Client: The target is a CheY-like chemotaxis protein from Sphingomonadaceae, with this sequence: MLVEHVLNDRLSDIAEKEPNPEASPNPVQEKIVDKDEARVDILLVEDDDADAYIILEALKNIPKVKSVVRAIDGVEALEIVDARNFVPHLALVDLSMPRKNGFALLAELKARIQVDFPSVVLTSSHAEMDVFRAGKNGAWKYITKKDKIHMMTQSLRRIVKKI

The starting design is a 92-residue minibinder: SPYPYARLLARAFRRDARRARALLVEAGEEVARLARRGEVSPEEGRFARRLLRFARRVRERLPDPEVRRNAYLWYIATHPREVDRLLLLYAQ

Here is the predicted structure of the unmutated complex.
């Protein structure tokens, strides 16, 4: 209880500094969105929170994207698919997930009769063997994760355009 | 009002992201230490380690300070209960 006062004082001290004027959000994206264009629902399977942030921010820049549901691994992804409450038009799958890697997930999606959406692999890997293996497991396309949000937007926009 | 420390931390990030990050990382490190001693739940320990990994990855991947701040604001907004609990544990 007394320790809570110390933490609250430290946080309040930080929060009461004058805000950076450059920190004010630019509302441009809120004013551009055309609701009628937004129709693509996406399943993102990505365990790394920083990579997920980059991909999610990139998808926000694509007007055709309606919603994104994120699974942190292949187990959660299959739970979402098996529940049949969310039916994506596209899955974006990271290959390098620790508990159920992207290859295993692709194979399990392929085995499910209710799955009628394409999967695109996202990865940091450049190995041609990974590209071949993804294709054998039913991946539609394979793209490398980009470090910059706008570069990631360009890659994802080309994919979403074809949906 | 639910999750008062998470809300206060978000406000702190908008005002002074460098100091807010320092506090959050310090809290994550403390809760990770408590977890190694068995003094918090396994779930609380896992979240602390996930947060510290996120902080490291943000530093590695996102060079723009404004983008870094927004990544932390996103993290707090998507994990408000866990962040609030972590700060409470740190304060103890």
């Amino acid at each position: 209880m007394l320790v809570e006062h110390v933490l609250n004082d430290r946080l309040s001290d930080i929060a009461e500094k004058e805000p950076n004027p450059e920190a004010s959000p630019n509302p441009v994206q809120e004013k551009i969105v055309d609701k009628d264009e937004a129709r693509v629902d996406i399943l993102l399977v990505e365990d790394d929170d920083a990579d997920a942030y980059i991909i999610l921010e990139a998808l926000k820049n694509i007007p055709k994207v309606k919603s994104v549901v994120r699974a942190i691994d292949g187990v959660e992804a299959l739970e979402i698919v098996d529940a049949r409450n969310f039916v994506p038009h596209l899955a974006l799958v990271d290959l390098s997930m620790p508990r159920k890697n992207g290859f295993a997930l692709l194979a399990e999606l392929k085995a499910r009769i209710q799955v009628d959406f394409p999967s695109v692999v996202l990865t940091s890997s450049h190995a041609e063997m990974d590209v071949f293996r993804a294709g054998k497991n039913g991946a539609w396309k394979y793209i490398t994760k980009k470090d910059k949000i706008h570069m990631m937007t360009q890659s994802l926009r080309r994919i979403v355009k074809k949906i | 009002s639910p999750y008062p420390y998470a809300r206060l931390l978000a406000r702190a990030f908008r005002r002074d992201a460098r100091r807010a990050r320092a506090l959050l990382v310090e809290a994550g490190e403390e809760v990770a230490r408590l977890a190694r001693r068995g003094e918090v739940s396994p779930e609380e320990g896992r979240f602390a380690r996930r947060l510290l990994r996120f902080a490291r990855r943000v530093r590695e991947r996102l060079p723009d300070p404004e983008v870094r701040r927004n990544a932390y604001l996103w993290y707090i907004a998507t994990h408000p209960r866990e962040v609030d609990r972590l700060l409470l544990l740190y304060a103890q």

How does it sit on the target?

Consultant: All the structures and binding effects discussed here are computed predictions rather than measurements. The binder covers two main patches. At the target's N-terminal helix, binder Y5, L8, L9, L23 and A91 gather around target L7 and L11, while binder E26 and R19 form salt bridges with target R10 and D13.

At the other patch, binder F54, L62, A71 and W74 lie against the target helix carrying A50, Y53, I54 and L56. Alongside, binder R50, R57 and R61 meet the target's acidic D48, D49, D51 and D147.

Client: The first trial is R14A in the binder's second helix, where the arginine only grazes target A23. What happens?

Consultant: Predicted affinity is about the same, so the starting design remains the running best. The alanine rests against target P25, and binder R15 loses some contact with target E16 and K17. The long side chain at 14 seems dispensable.

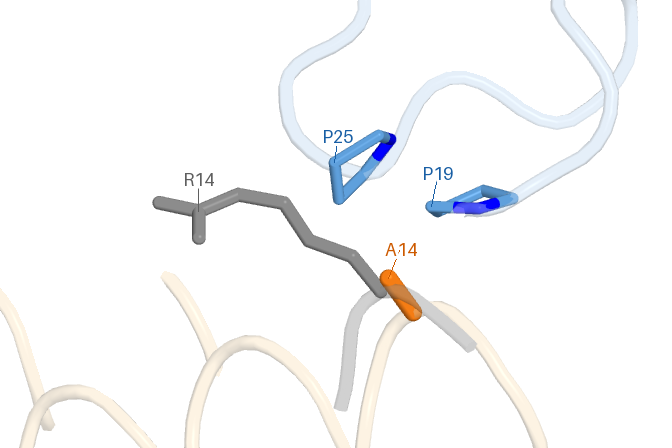
R14A is shown near target P19 and P25, with the old side chain gray, the new one orange and target residues blue. Each close-up shows one of several predicted models, with close polar atoms joined by dashes; only those that persist from model to model count as bonds in the text.

Client: What about R15K next door? That arginine hydrogen-bonds to the backbone of target A15, E16 and K17 and leans on P19.

Consultant: It ranks about level and is not kept. Lysine touches target A15 and E16 without the hydrogen bonds, which suggests that those bonds to the loop add little.

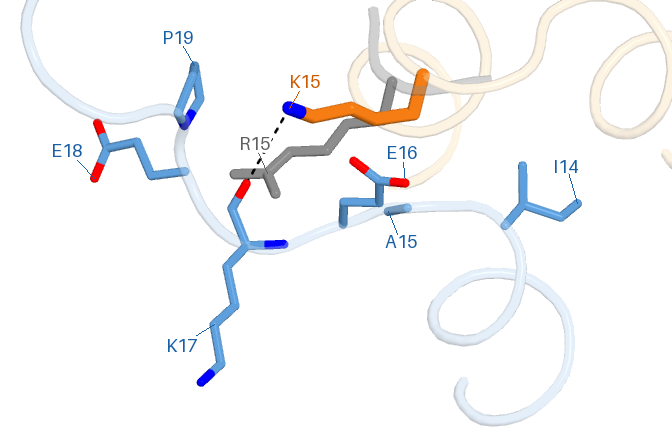
R15K is shown with the target stretch from I14 to P19.

Client: H79F changes a binder loop residue that has no consistent contact with the target. How does it fare?

Consultant: It is predicted to stabilize the complex and becomes the running best. Phenylalanine only brushes target D49, and binder R15 loses its hydrogen bond to target E16, so the contacts do not explain the gain.

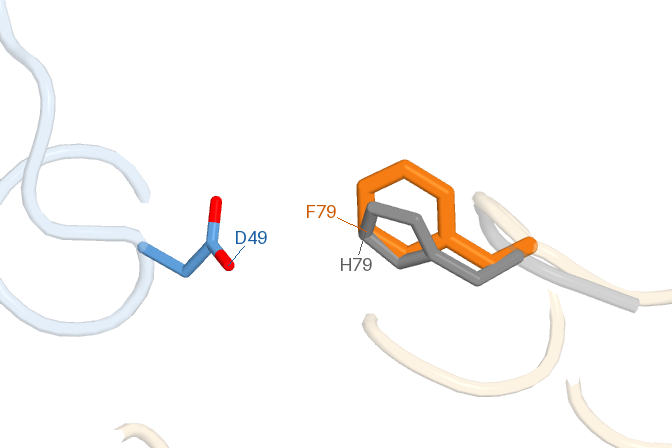
H79F is shown beside target D49.

Client: And R50L, in the third helix? The arginine lies against target D49 and forms a salt bridge with it, but is also near the positive target R70.

Consultant: That is a large predicted loss, and R50 stays. The variant cannot be placed reliably on the target. Leucine has no charge, so I infer that the attraction to D49 is worth more than any relief from repulsion by R70.

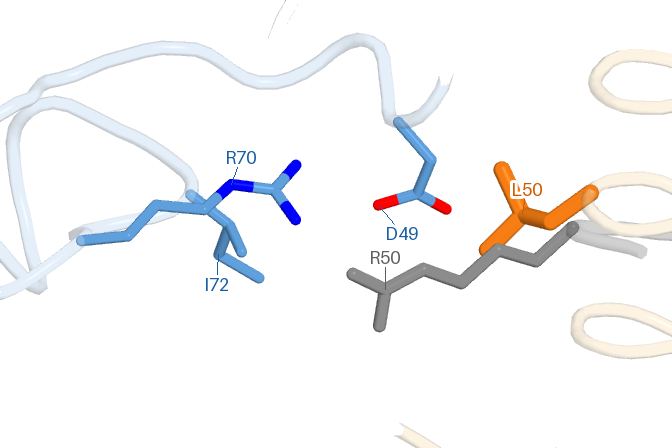
R50L is shown with target D49, R70 and I72.

Client: Further along that helix, R57Y replaces an arginine that bridges to target D48 and D51. What follows?

Consultant: It ranks far worse and is dropped. No trustworthy arrangement of the complex emerges. Tyrosine can donate a hydrogen bond, but probably cannot stand in for a positive charge between neighboring carboxylates.

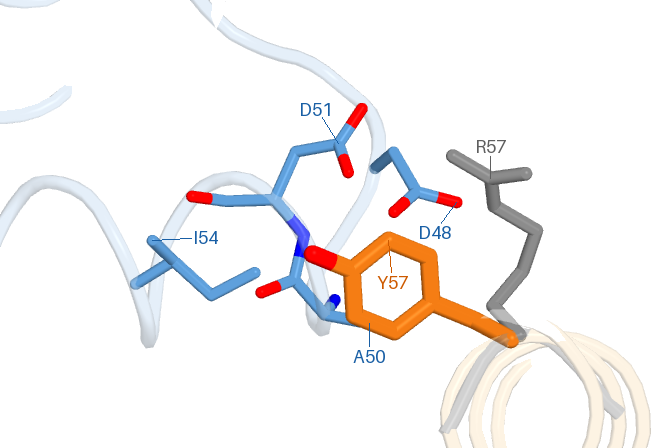
R57Y is laid onto the earlier design's pose, with target D48, A50, D51 and I54.

Client: In the first helix, Y5 lies against target E4, L7, N8 and L11. What does Y5H do?

Consultant: There is no clear predicted change, and tyrosine is retained. Histidine keeps only target L7, and binder R69 loses a hydrogen bond to target A23. The larger ring's extra coverage appears to matter little.

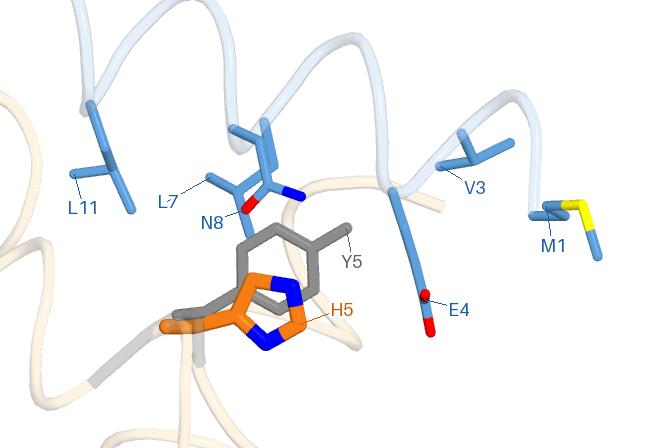
Y5H is shown with target residues including E4, L7, N8 and L11.

Client: Y75F removes a hydroxyl in the fourth helix, where the tyrosine touches and hydrogen-bonds to target D49. What is the result?

Consultant: Predicted affinity holds steady, and the mutation is left out. The ring still meets D49 without the bond. A hydroxyl can bond to water in the unbound state, which may make its net contribution small.

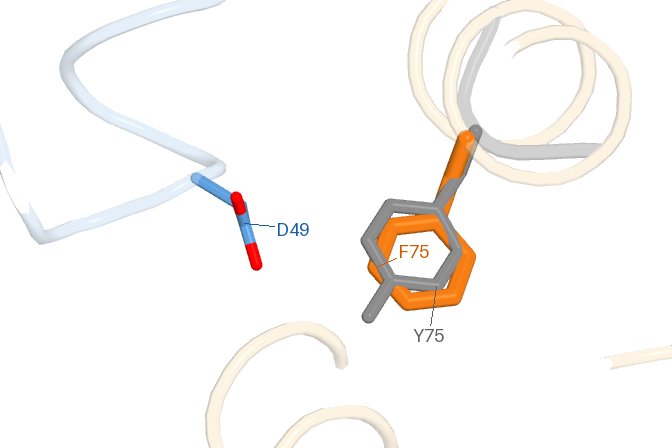
Y75F is shown next to target D49.

Client: How about V67T in the same helix? The valine makes only glancing contact with target Y53 and I149.

Consultant: It ranks much the same, so V67 remains. Threonine, similar in shape, skims the same residues. Binder D16 loses its salt bridge to target K17, apparently at little cost.

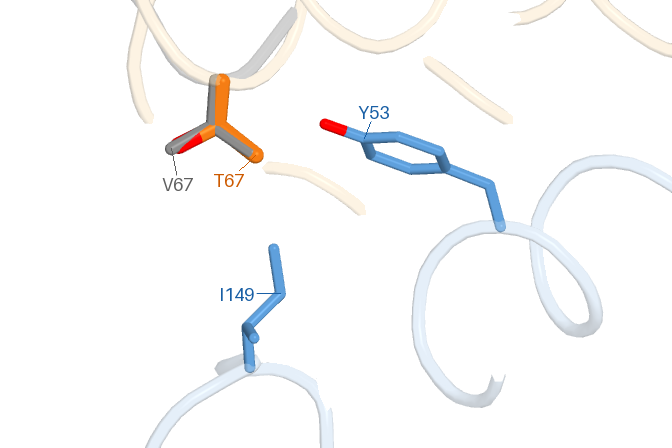
V67T is shown with target Y53 and I149.

Client: Nearby, binder R69 hydrogen-bonds to the backbone of target E22, A23 and S24. What comes of R69Y?

Consultant: Neither a predicted gain nor a loss, and the running best stands. Tyrosine finds no lasting partner, the binder shifts, and its first helix gives up contacts with target N8, S12 and A15. The hold on this target loop looks optional.

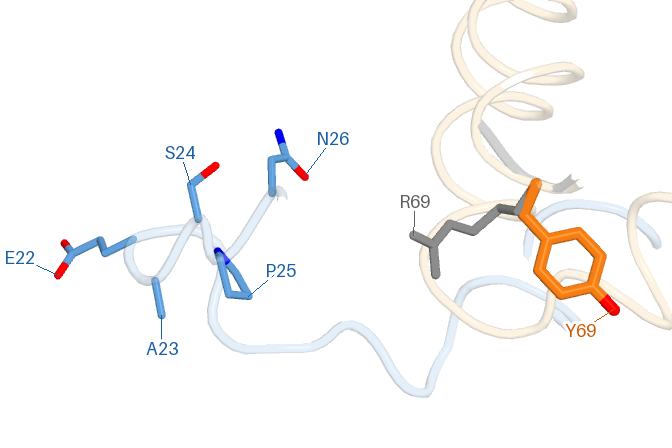
R69Y is shown with the target stretch from E22 to N26.

Client: L8R puts a charge in the first helix, where leucine sits against target L11 and S12. How does that rank?

Consultant: About equal to the running best, and it is not adopted. Arginine still touches L11 and adds a hydrogen bond to target N8, while some nearby packing is lost. Its long hydrocarbon stem may do part of leucine's job.

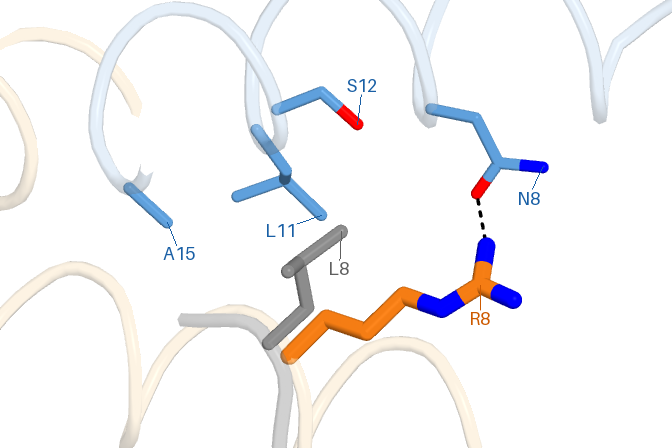
L8R is shown with target N8, L11, S12 and A15.

Client: F54H exchanges one ring for another in the third helix, where phenylalanine covers target D49 and A50. What is predicted?

Consultant: It is predicted to destabilize the complex greatly, so F54 stays. The binder's placement becomes too uncertain to read contacts from. The smaller, more polar histidine is probably a poor cover for the methyl group of target A50.

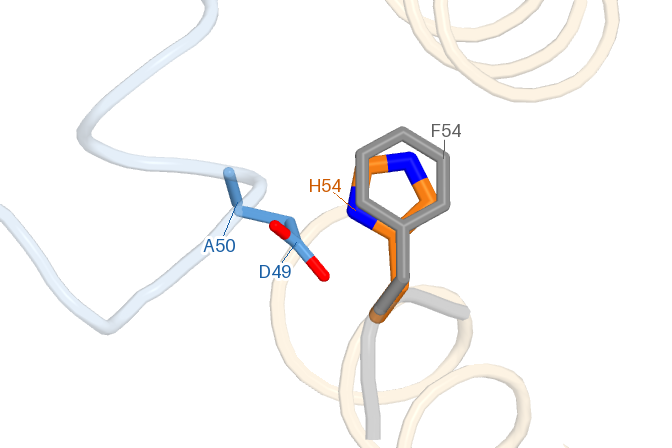
F54H is shown beside target D49 and A50.

Client: E26R reverses a charge in the second helix, where glutamate pairs with target R10. What does that do?

Consultant: Predicted affinity hardly moves, and E26 is retained. The arginine has no stable target contact, and the bridge from binder R19 to target D13 also goes. These pairs seem to contribute little, perhaps because water screens them.

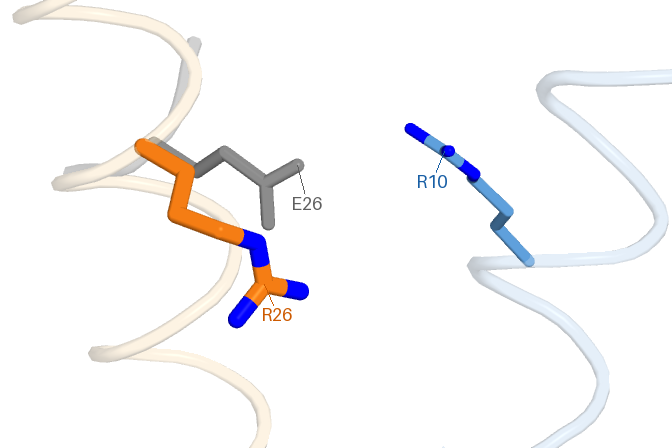
E26R is shown with target R10.

Client: F13P falls in the loop between the binder's first two helices. The phenylalanine has no regular partner on the target. How does it do?

Consultant: It ranks better and joins H79F in the running best. Proline meets target I14 and the binder repositions. Binder Y5 and L88 gain target V3, and binder L23 gains target R10, while first-helix contacts with target N8, S12 and A15 lapse. Proline restricts the backbone, so it may set the loop in a shape that seats the helices better.

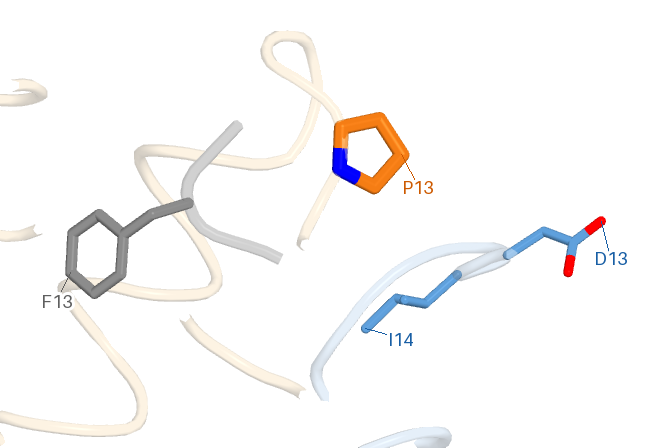
F13P is shown with target D13 and I14, the old binder laid onto the new pose.

Client: Back in the third helix, R53 forms a salt bridge with target D48. What about R53N?

Consultant: The ranking is essentially unchanged, and R53 stays. Asparagine scarcely reaches D48. Binder R57 also pairs with that aspartate, which could make this bridge redundant.

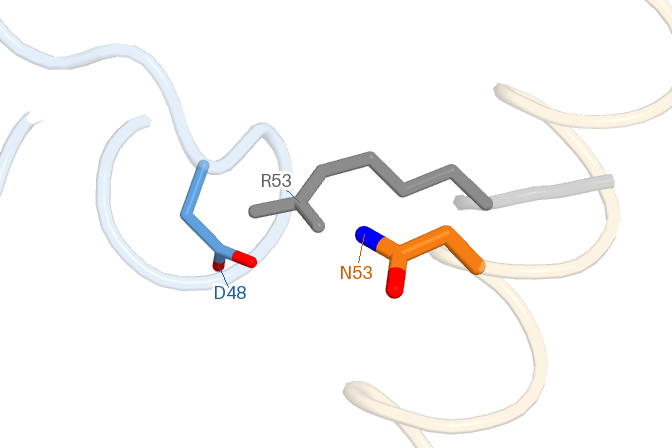
R53N is shown near target D48.

Client: R68A shortens a fourth-helix arginine that has no persistent target contact. What is the outcome?

Consultant: Predicted affinity is higher, and the mutation is carried forward. Alanine makes no steady contact either, so the interface offers no explanation. Its preference for helices might help the binder's fold, but that is conjecture.

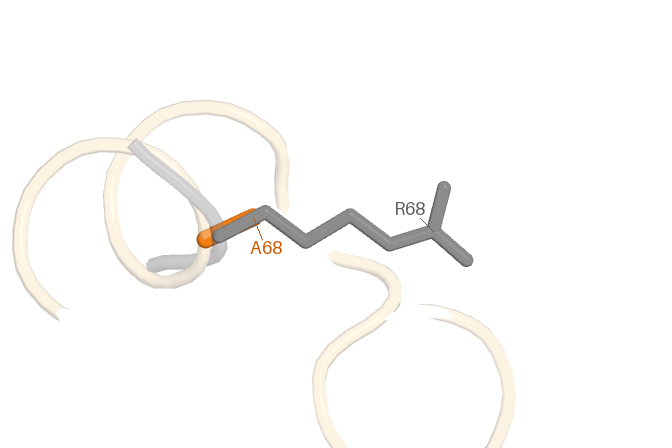
R68A is shown with no target residue close enough to draw.

Client: Y75F comes up again on this running best, where the tyrosine touches target D49 without a hydrogen bond. How does it compare?

Consultant: It again ranks level and is not kept. Phenylalanine stays on D49 as the binder shifts, gaining polar contacts with target E16 and K146 and losing some packing on V3. The hydroxyl appears unnecessary in both backgrounds.

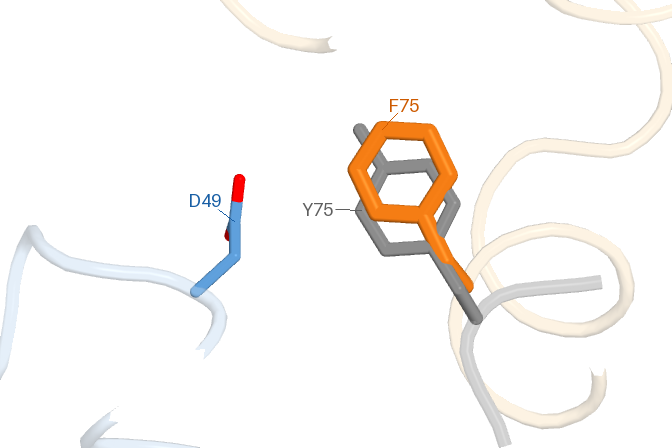
Y75F is shown alongside target D49.

Client: In the second helix, D16 now rests against target I14. What does D16I bring?

Consultant: No appreciable predicted change, so D16 remains. Isoleucine touches the same I14, suggesting that a greasier side chain finds little more to bury there.

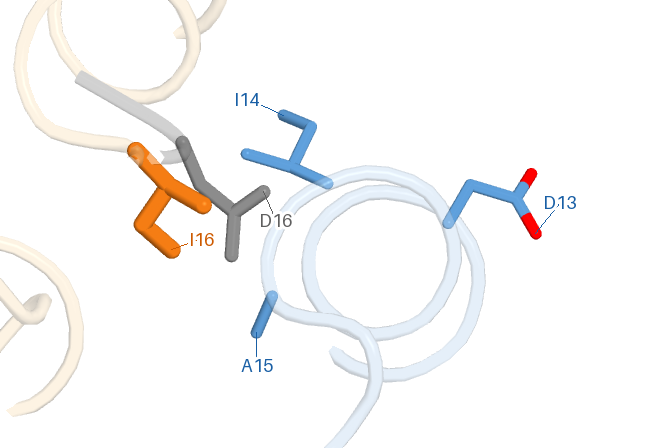
D16I is shown with target D13, I14 and A15.

Client: And R50H? The arginine still bridges to target D49, close to target R70.

Consultant: Predicted affinity is far lower, and the running best keeps R50. Histidine hydrogen-bonds to D49, but the salt bridge is gone. Histidine is mostly uncharged at neutral pH, so both this and R50L point to a need for positive charge, and perhaps for arginine's reach.

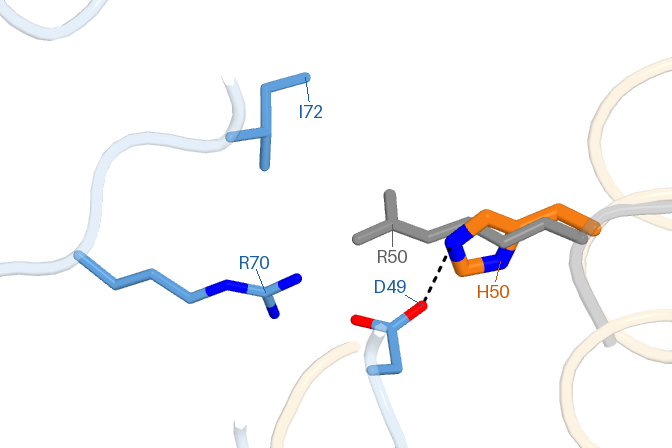
R50H is shown with target D49, R70 and I72.

Client: Which design comes out best overall?

Consultant: The one carrying F13P/R68A/H79F, which ranks far better than the start and has a confidently predicted interface. Its sequence is: SPYPYARLLARAPRRDARRARALLVEAGEEVARLARRGEVSPEEGRFARRLLRFARRVRERLPDPEVARNAYLWYIATFPREVDRLLLLYAQ

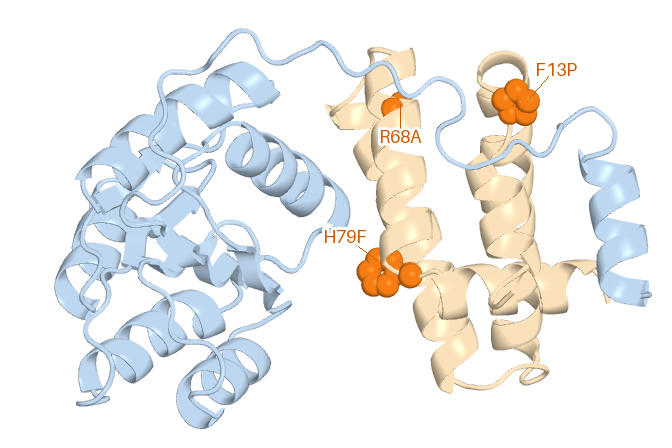
The whole final complex is shown with the target pale blue, the binder pale orange and side chains that differ from the start as orange spheres.

Client: So what does this target want from a binder?

Consultant: The predictions favor arginines at binder positions 50 and 57, facing target D48, D49 and D51, with a nonpolar ring at 54 between them over target A50. They argue against uncharged replacements for those arginines or a polar ring at 54. Binder R61, L62, A71 and W74 complete that patch, and binder L9, L23, L87, L88 and A91 line the target's N-terminal helix, though no trial tests these residues.

The modelled interface tolerates the substitutions tried at binder positions 15, 26, 53, 69 and 75, so a salt bridge or hydrogen bond alone does not mark a residue as essential. Away from the main contacts, the predictions favor proline at 13, alanine at 68 and phenylalanine at 79, with R50, F54 and R57 left intact.